# Substitutions in a minibinder directed at a cupin type-2 domain-containing protein

The starting design was a helical minibinder of 70 residues, modelled against strands and neighbouring loops of a cupin type-2 domain-containing protein from a Myxococcales bacterium. It met the target mainly through its second and third helices and the loop following its first. All structures and binding effects described here were computed, and none was measured.

Starting design: DAALREKTDRVFDELARRARRETGWTFSPREVRFYRRELREFARTASESAIASLSIFLGTRAEIEALLRQ

Target (possibly one domain of the protein): MSHRALPLLLTLLAAPALACPTHDVALDAPTKAKADAQRQVDLLLDTPFVKLVRIRLRGGTVLADHKAPVAITVQALEGTGTVITGDQKDPLRQGNVVLIAPGAEHRVVPEGKDDLVLLVHFLKSVGGAQDAGDHACDHPDHPKGEAHHHD

Backbone model:
Amino acid sequence: MSHRALPLLLTLLAAPALACPTHDVALDAPTKAKADAQRQVDLLLDTPFVKLVRIRLRGGTVLADHKAPVAITVQALEGTGTVITGDQKDPLRQGNVVLIAPGAEHRVVPEGKDDLVLLVHFLKSVGGAQDAGDHACDHPDHPKGEAHHHD
Amino acid sequence: DAALREKTDRVFDELARRARRETGWTFSPREVRFYRRELREFARTASESAIASLSIFLGTRAEIEALLRQ
């Protein structure tokens, strides 16, 4: 007599270690977060120390001047373009990275009318272990956190 | 203006609640302070920079405008 009710308990047991690792996380395919005819924003990862976002700018759509609350890195996964911060213009192509300071107003201009796919790291608070009152995934900055709970 | 702050703080709370339900996105206290300020700026001046910042994570321009009209 095999019992199919065990699958529900196994799914709960399979999740705990993956819910809060402080070492490595394999990214799952994200659920689409926000999308319209001009762009798609996907949340790939959200932890206490980094938020990872993918943005598709469709058909040459400009990501208009805006700011982020933290330092960010921007890379092009597909297509090319330019990050413009005040008077500074930084090319985006596969293989390079642009770092933008917290609160710096910037825009992203795709080249031509092709889609530009951005990978964006929000570098929340690297020294912000003190901000880790939101211990969703234990300690992002400590490889074997002090909150090493076996259970 | 305190009235504007109270209204935009309530609108932000609703936008953040929707974002969490729809995507699982959460906001640290620093992020909350930042996006509340951007929402207030958009409500006060129609700042295109503010709405662009907000609309990446918190909802479309149309959704944000609809909540501010309530």

On the strands, binder W25 lay against target V41 and L43, binder F57 against target V53 and F122, and binder I56 reached from target V41 to L63 and H66. Binder F34 covered the target loop at K67, A68 and P69, while binder S49 and S53 hydrogen-bonded to target E105 and the K67 backbone, respectively. Salt bridges joined binder E22, R30, E31 and E38 to target K34, D131, K51 and K67, in that order. Each step made substitutions in the current lead, the best binder up to that point, beginning with this design.

1. W25E was predicted to weaken binding greatly. The loop tryptophan had rested on target V41 and L43, and with glutamate there the binder could not be placed reliably. A charged carboxylate is probably a poor partner for these aliphatic side chains. The starting design remained the current lead.

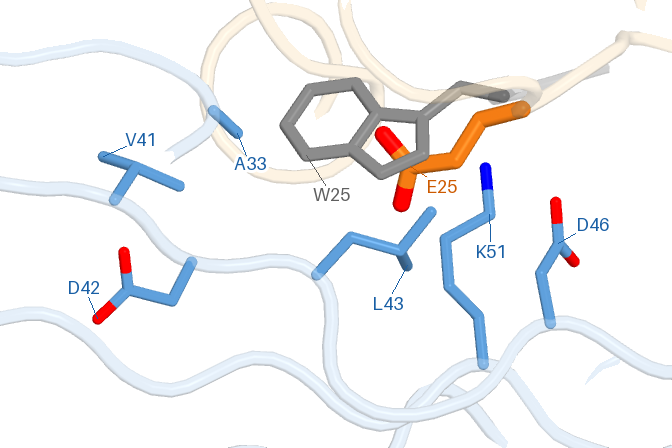
Binder W25E near target V41, L43, D46 and K51, with the old side chain gray, the new one orange and target residues blue. Throughout, dashed lines are the polar contacts of just the one model drawn; the discussion ignores those that don't recur across predictions.

2. With T23H, E38M, L58M and E63Y, predicted affinity decreased sharply, and no dependable binding mode emerged. Of the replaced residues, E38 had paired with target K67, L58 had only grazed target K34, and the others had made no consistent contact. Losing the salt bridge is a plausible cause, although this step did not isolate it.

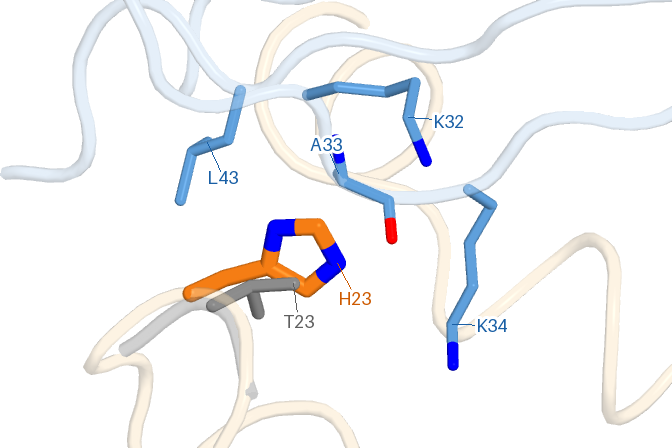
Binder T23H with target K32, A33, K34 and L43.

3. The combination of T26E, E31W, E48Y and F57V was expected to hurt badly. It removed both the acid paired with target K51 and the ring lying on target V53 and F122, and the binder's position became uncertain. Binder T26 and E48 had made only glancing contacts, but the blame could not be divided among the four.

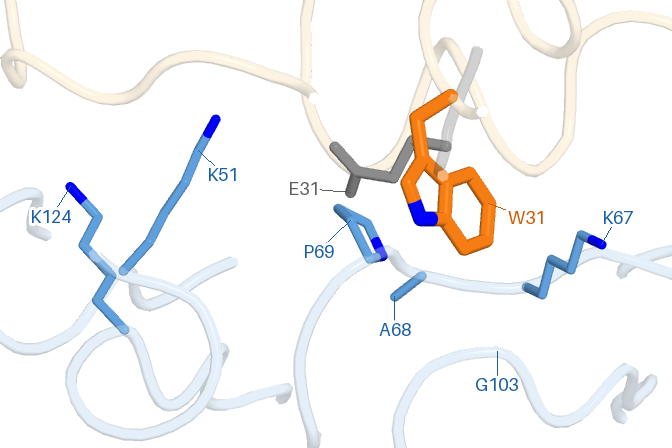
Binder E31W with target K51, K67, P69 and K124.

4. R69A was predicted to be advantageous, and this variant became the current lead. Neither arginine nor alanine at this position in the fourth helix engaged the target consistently, so the contacts did not explain the gain.

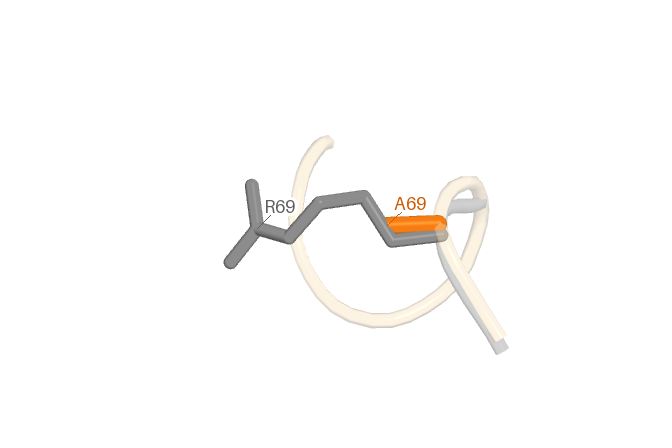
Binder R69A, with no target residue near enough to be drawn.

5. F57H caused a large decrease in predicted affinity. Histidine still met target F122 but no longer V53. The binder shifted, losing the packing of its S49 against target E105 and the backbone hydrogen bond between its S55 and target R39. The smaller, more polar ring probably suited this hydrophobic patch poorly.

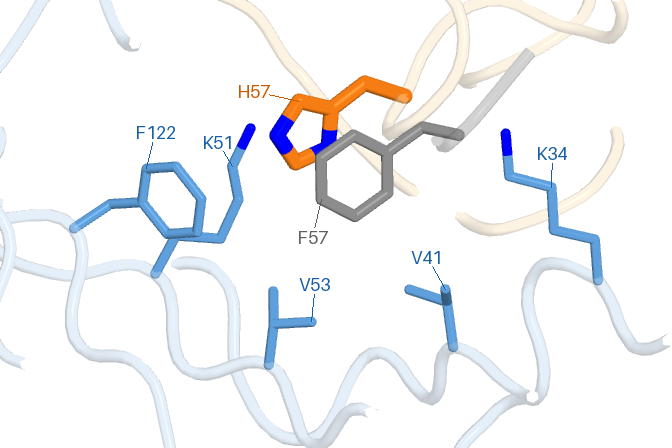
Binder F57H with target V41, K51, V53 and F122.

6. F27I was predicted to be very damaging. Neither side chain at this loop position held a contact with the target, and the only new interaction, between binder W25 and target K51, did not account for the result. The phenylalanine may have supported the shape of the binder's own loop.

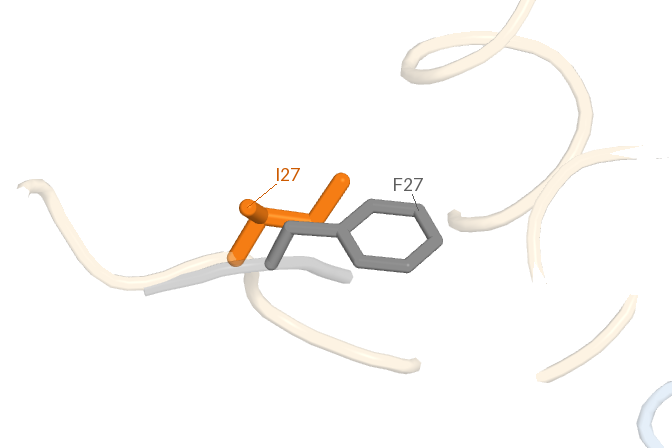
Binder F27I, with no target residue within drawing distance.

7. F57V, on its own, was predicted to weaken binding. Valine kept neither contact with target V53 and F122, and as the binder moved, its S49 and S55 lost the same interactions as in step 5. New packing of binder W25 against target V53, and hydrogen bonds from binder T26 to target D46, may explain why the cost was smaller than with histidine. Valine is nonpolar but was apparently too short, and F57 was retained.

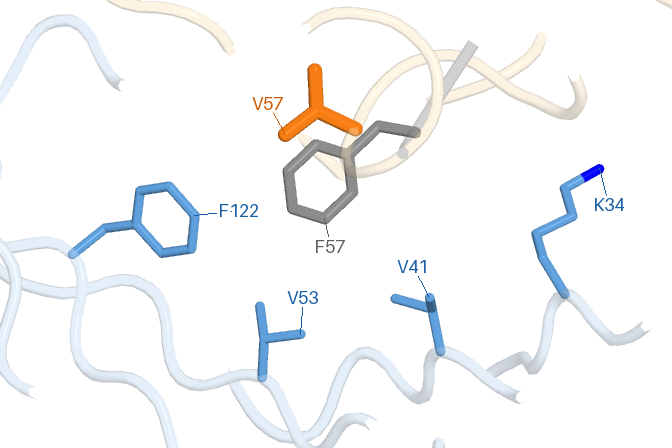
Binder F57V with target K34, V41, V53 and F122.

8. Together, R20V, R37T, S49I and S55Y were expected to hurt considerably. Binder I49 lay against target D65, H66 and E105 but lacked serine's hydrogen bond to E105. Binder Y55 leaned on target R39 and hydrogen-bonded to target D36, replacing the backbone bond to R39. Binder positions 20 and 37 made no lasting contact. In the shifted complex, binder W25 and F57 gained packing while I56 left target H66. The added contacts did not yield a better design, and no single cause could be assigned.

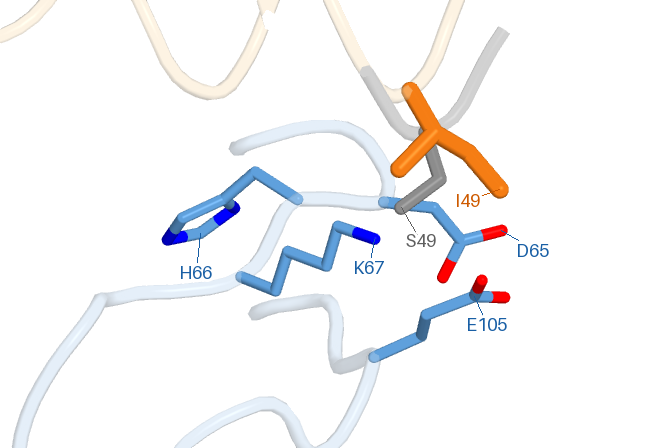
Binder S49I with target D65, H66, K67 and E105.

9. After R10K, R20L, R36A and E41Q, predicted affinity decreased steeply. The variant had no well-defined position on the target, yet none of the original residues had been a regular part of the interface. The contacts offered no explanation, though removing charges might have disturbed interactions within the binder.

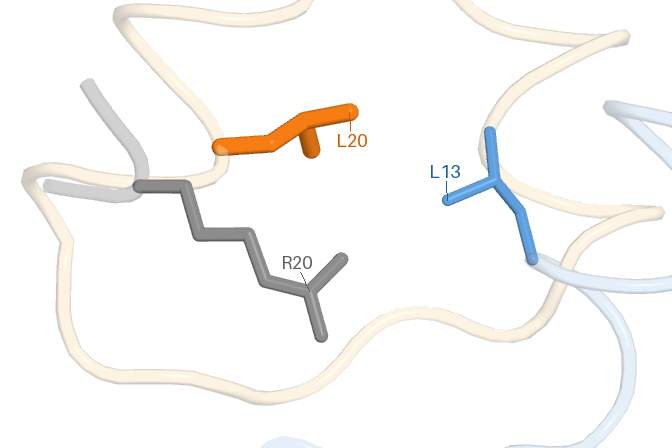
Binder R20L with target L13.

10. E38Y was predicted to be severely damaging. Glutamate had formed a salt bridge with target K67, which a bulky, neutral tyrosine cannot reproduce, and no reliable complex was obtained. This single substitution suggested that a negative charge opposite that lysine helped to anchor the second helix.

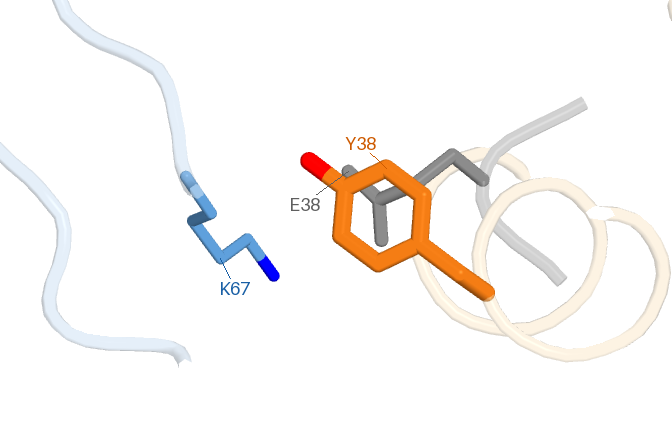
Binder E38Y with target K67.

11. E31S, F34A, R37E and E41Q were jointly predicted to weaken binding greatly, and the binder's placement was left unresolved. E31S removed the partner of target K51, and F34A removed the ring covering target K67, A68 and P69. Either loss could have mattered, whereas binder R37 and E41 had lacked stable contacts with the target.

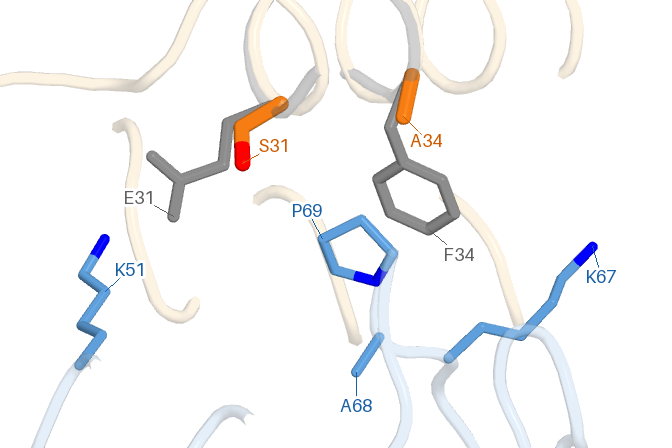
Binder E31S and F34A with target K51, K67, A68 and P69.

12. With W25M, A46G, S49V and S55T, predicted affinity increased. Binder W25 had touched target K34, V41 and L43, whereas M25 lay against L43 and K51. The binder shifted, and its T26 gained backbone hydrogen bonds with target D46 and K51, plus a side-chain bond to D46. Binder V49 gave up the hydrogen bond to target E105 but packed against H66, K67 and E105. Binder T55 kept the backbone bond with target R39 and added one through its side chain, while G46 stayed out of contact. A flexible methionine may have let the loop settle closer, but no substitution was tested alone. All four joined R69A in the current lead.

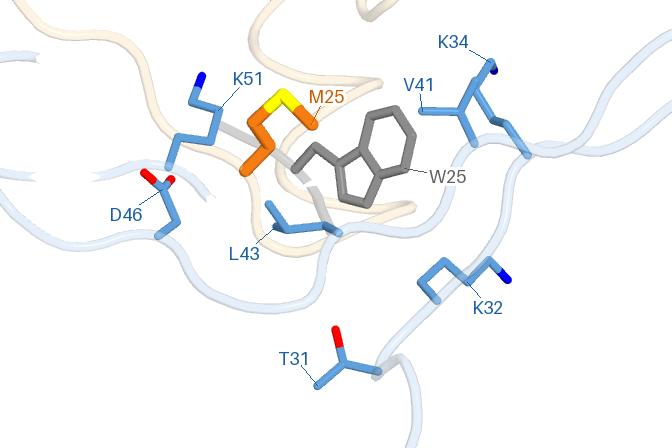
Binder W25M with target K34, V41, L43, D46 and K51.

13. The set E22L, F27M, E38D and F57I was expected to hurt substantially. Binder D38 preserved the salt bridge with target K67, but L22 exchanged the bridge with target K34 for packing against K32. Binder F57 had spanned target V41, K51, V53 and F122; isoleucine kept only F122 and added a backbone hydrogen bond with K34. Binder position 27 lost its faint contact with target K51, and T26 lost its backbone bond to that lysine. The earlier single substitutions made positions 27 and 57 the likeliest sources of the damage.

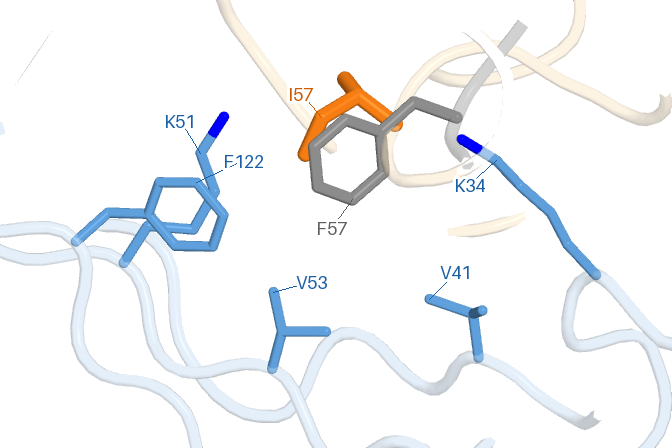
Binder F57I with target K34, V41, K51, V53 and F122.

14. V32S, A52E and T60P were predicted to strengthen binding and were carried into the current lead. Binder A52 had only skimmed target A64, D65 and H66, whereas the longer glutamate rested against A64. Binder positions 32 and 60 had no regular target contact before or after. The added packing or a loop stiffened by proline could have contributed, but their effects were not separated.

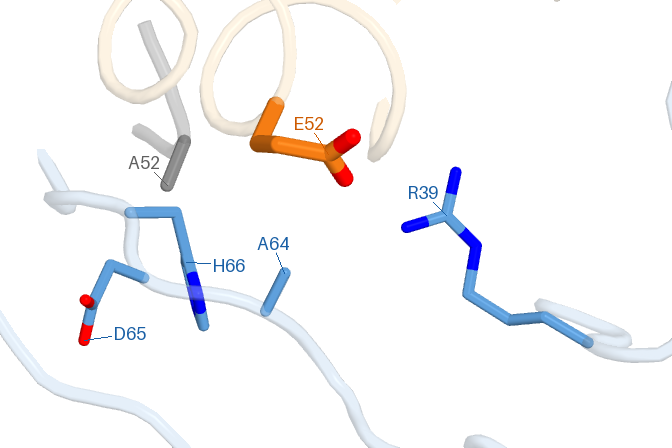
Binder A52E with target R39, A64, D65 and H66.

15. R20Q, T23S, M25F and V49R decreased predicted affinity. Binder F25 kept the contact with target L43 but lost that with K51, and little changed at binder positions 20 and 23. Binder R49 touched the same residues as valine but placed a positive charge beside target K67, whose salt bridge with binder E38 disappeared. Repulsion near that lysine was a reasonable, though unisolated, explanation.

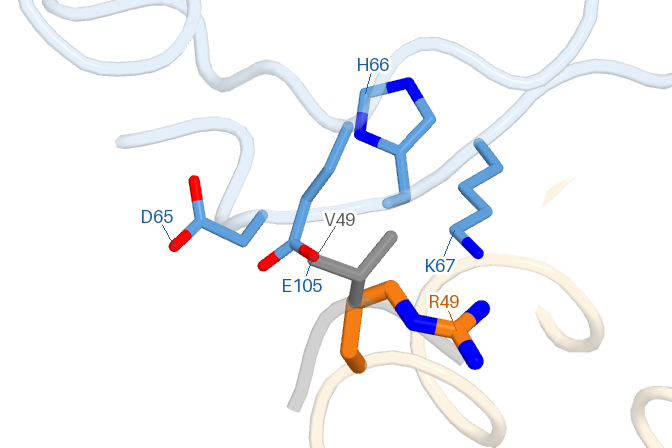
Binder V49R with target D65, H66, K67 and E105.

16. R21K, E22L, E31S and E38R were predicted to be highly damaging, and the variant could not be positioned with confidence. Binder R21 and E22 made no consistent contact in the current lead. Binder E31, however, had bridged target K51 and K124 and touched P69, and binder E38 had paired with target K67. Removing one negative charge and reversing the other probably spoiled the match to these lysines.

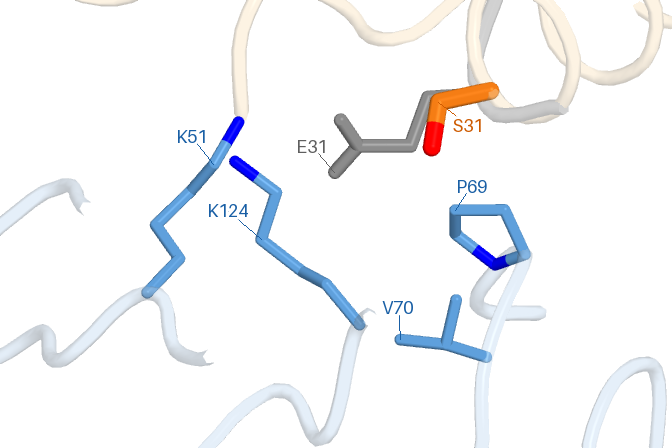
Binder E31S with target K51, P69, V70 and K124.

The best design overall came from step 14 and carried W25M, V32S, A46G, S49V, A52E, S55T, T60P and R69A. It was predicted to bind far better than the starting design, and its interface was modelled with confidence.

Final design: DAALREKTDRVFDELARRARRETGMTFSPRESRFYRRELREFARTGSEVAIESLTIFLGPRAEIEALLAQ

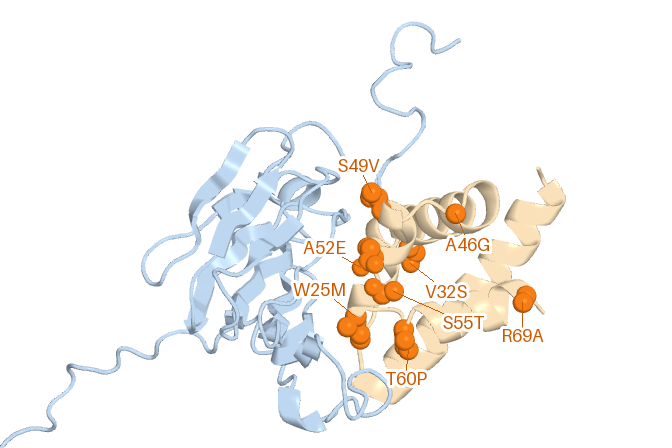
The final complex, with the target pale blue, the binder pale orange and side chains that differ from the start shown as orange spheres.

Against this target, the predictions favored nonpolar side chains on the strands and acids facing the lysines. Binder position 57 did best with phenylalanine, which covered target K51, V53 and F122. Binder position 25 called for a hydrophobic residue against target L43, methionine in the best design, with binder T26 hydrogen-bonding to target D46 and K51. Binder E31 paired with target K51 and K124, and binder E38 with target K67. Between them, binder F34 and Y35 lay on the target loop around P69, whose backbone was hydrogen-bonded by binder R30.

Along the binder's third helix, the favored design set V49 and I56 against target H66 and E52 against target A64, with hydrogen bonds from S53 to the target K67 backbone and from T55 to target R39. None of these was tested alone. The predictions disfavored an acid at binder position 25, smaller or more polar residues at 57, and loss of the acid at 38. On the evidence of combined substitutions, they also disfavored losing binder E31 or adding positive charge beside target K67. They favored keeping binder F27 as well, even though it hardly met the target.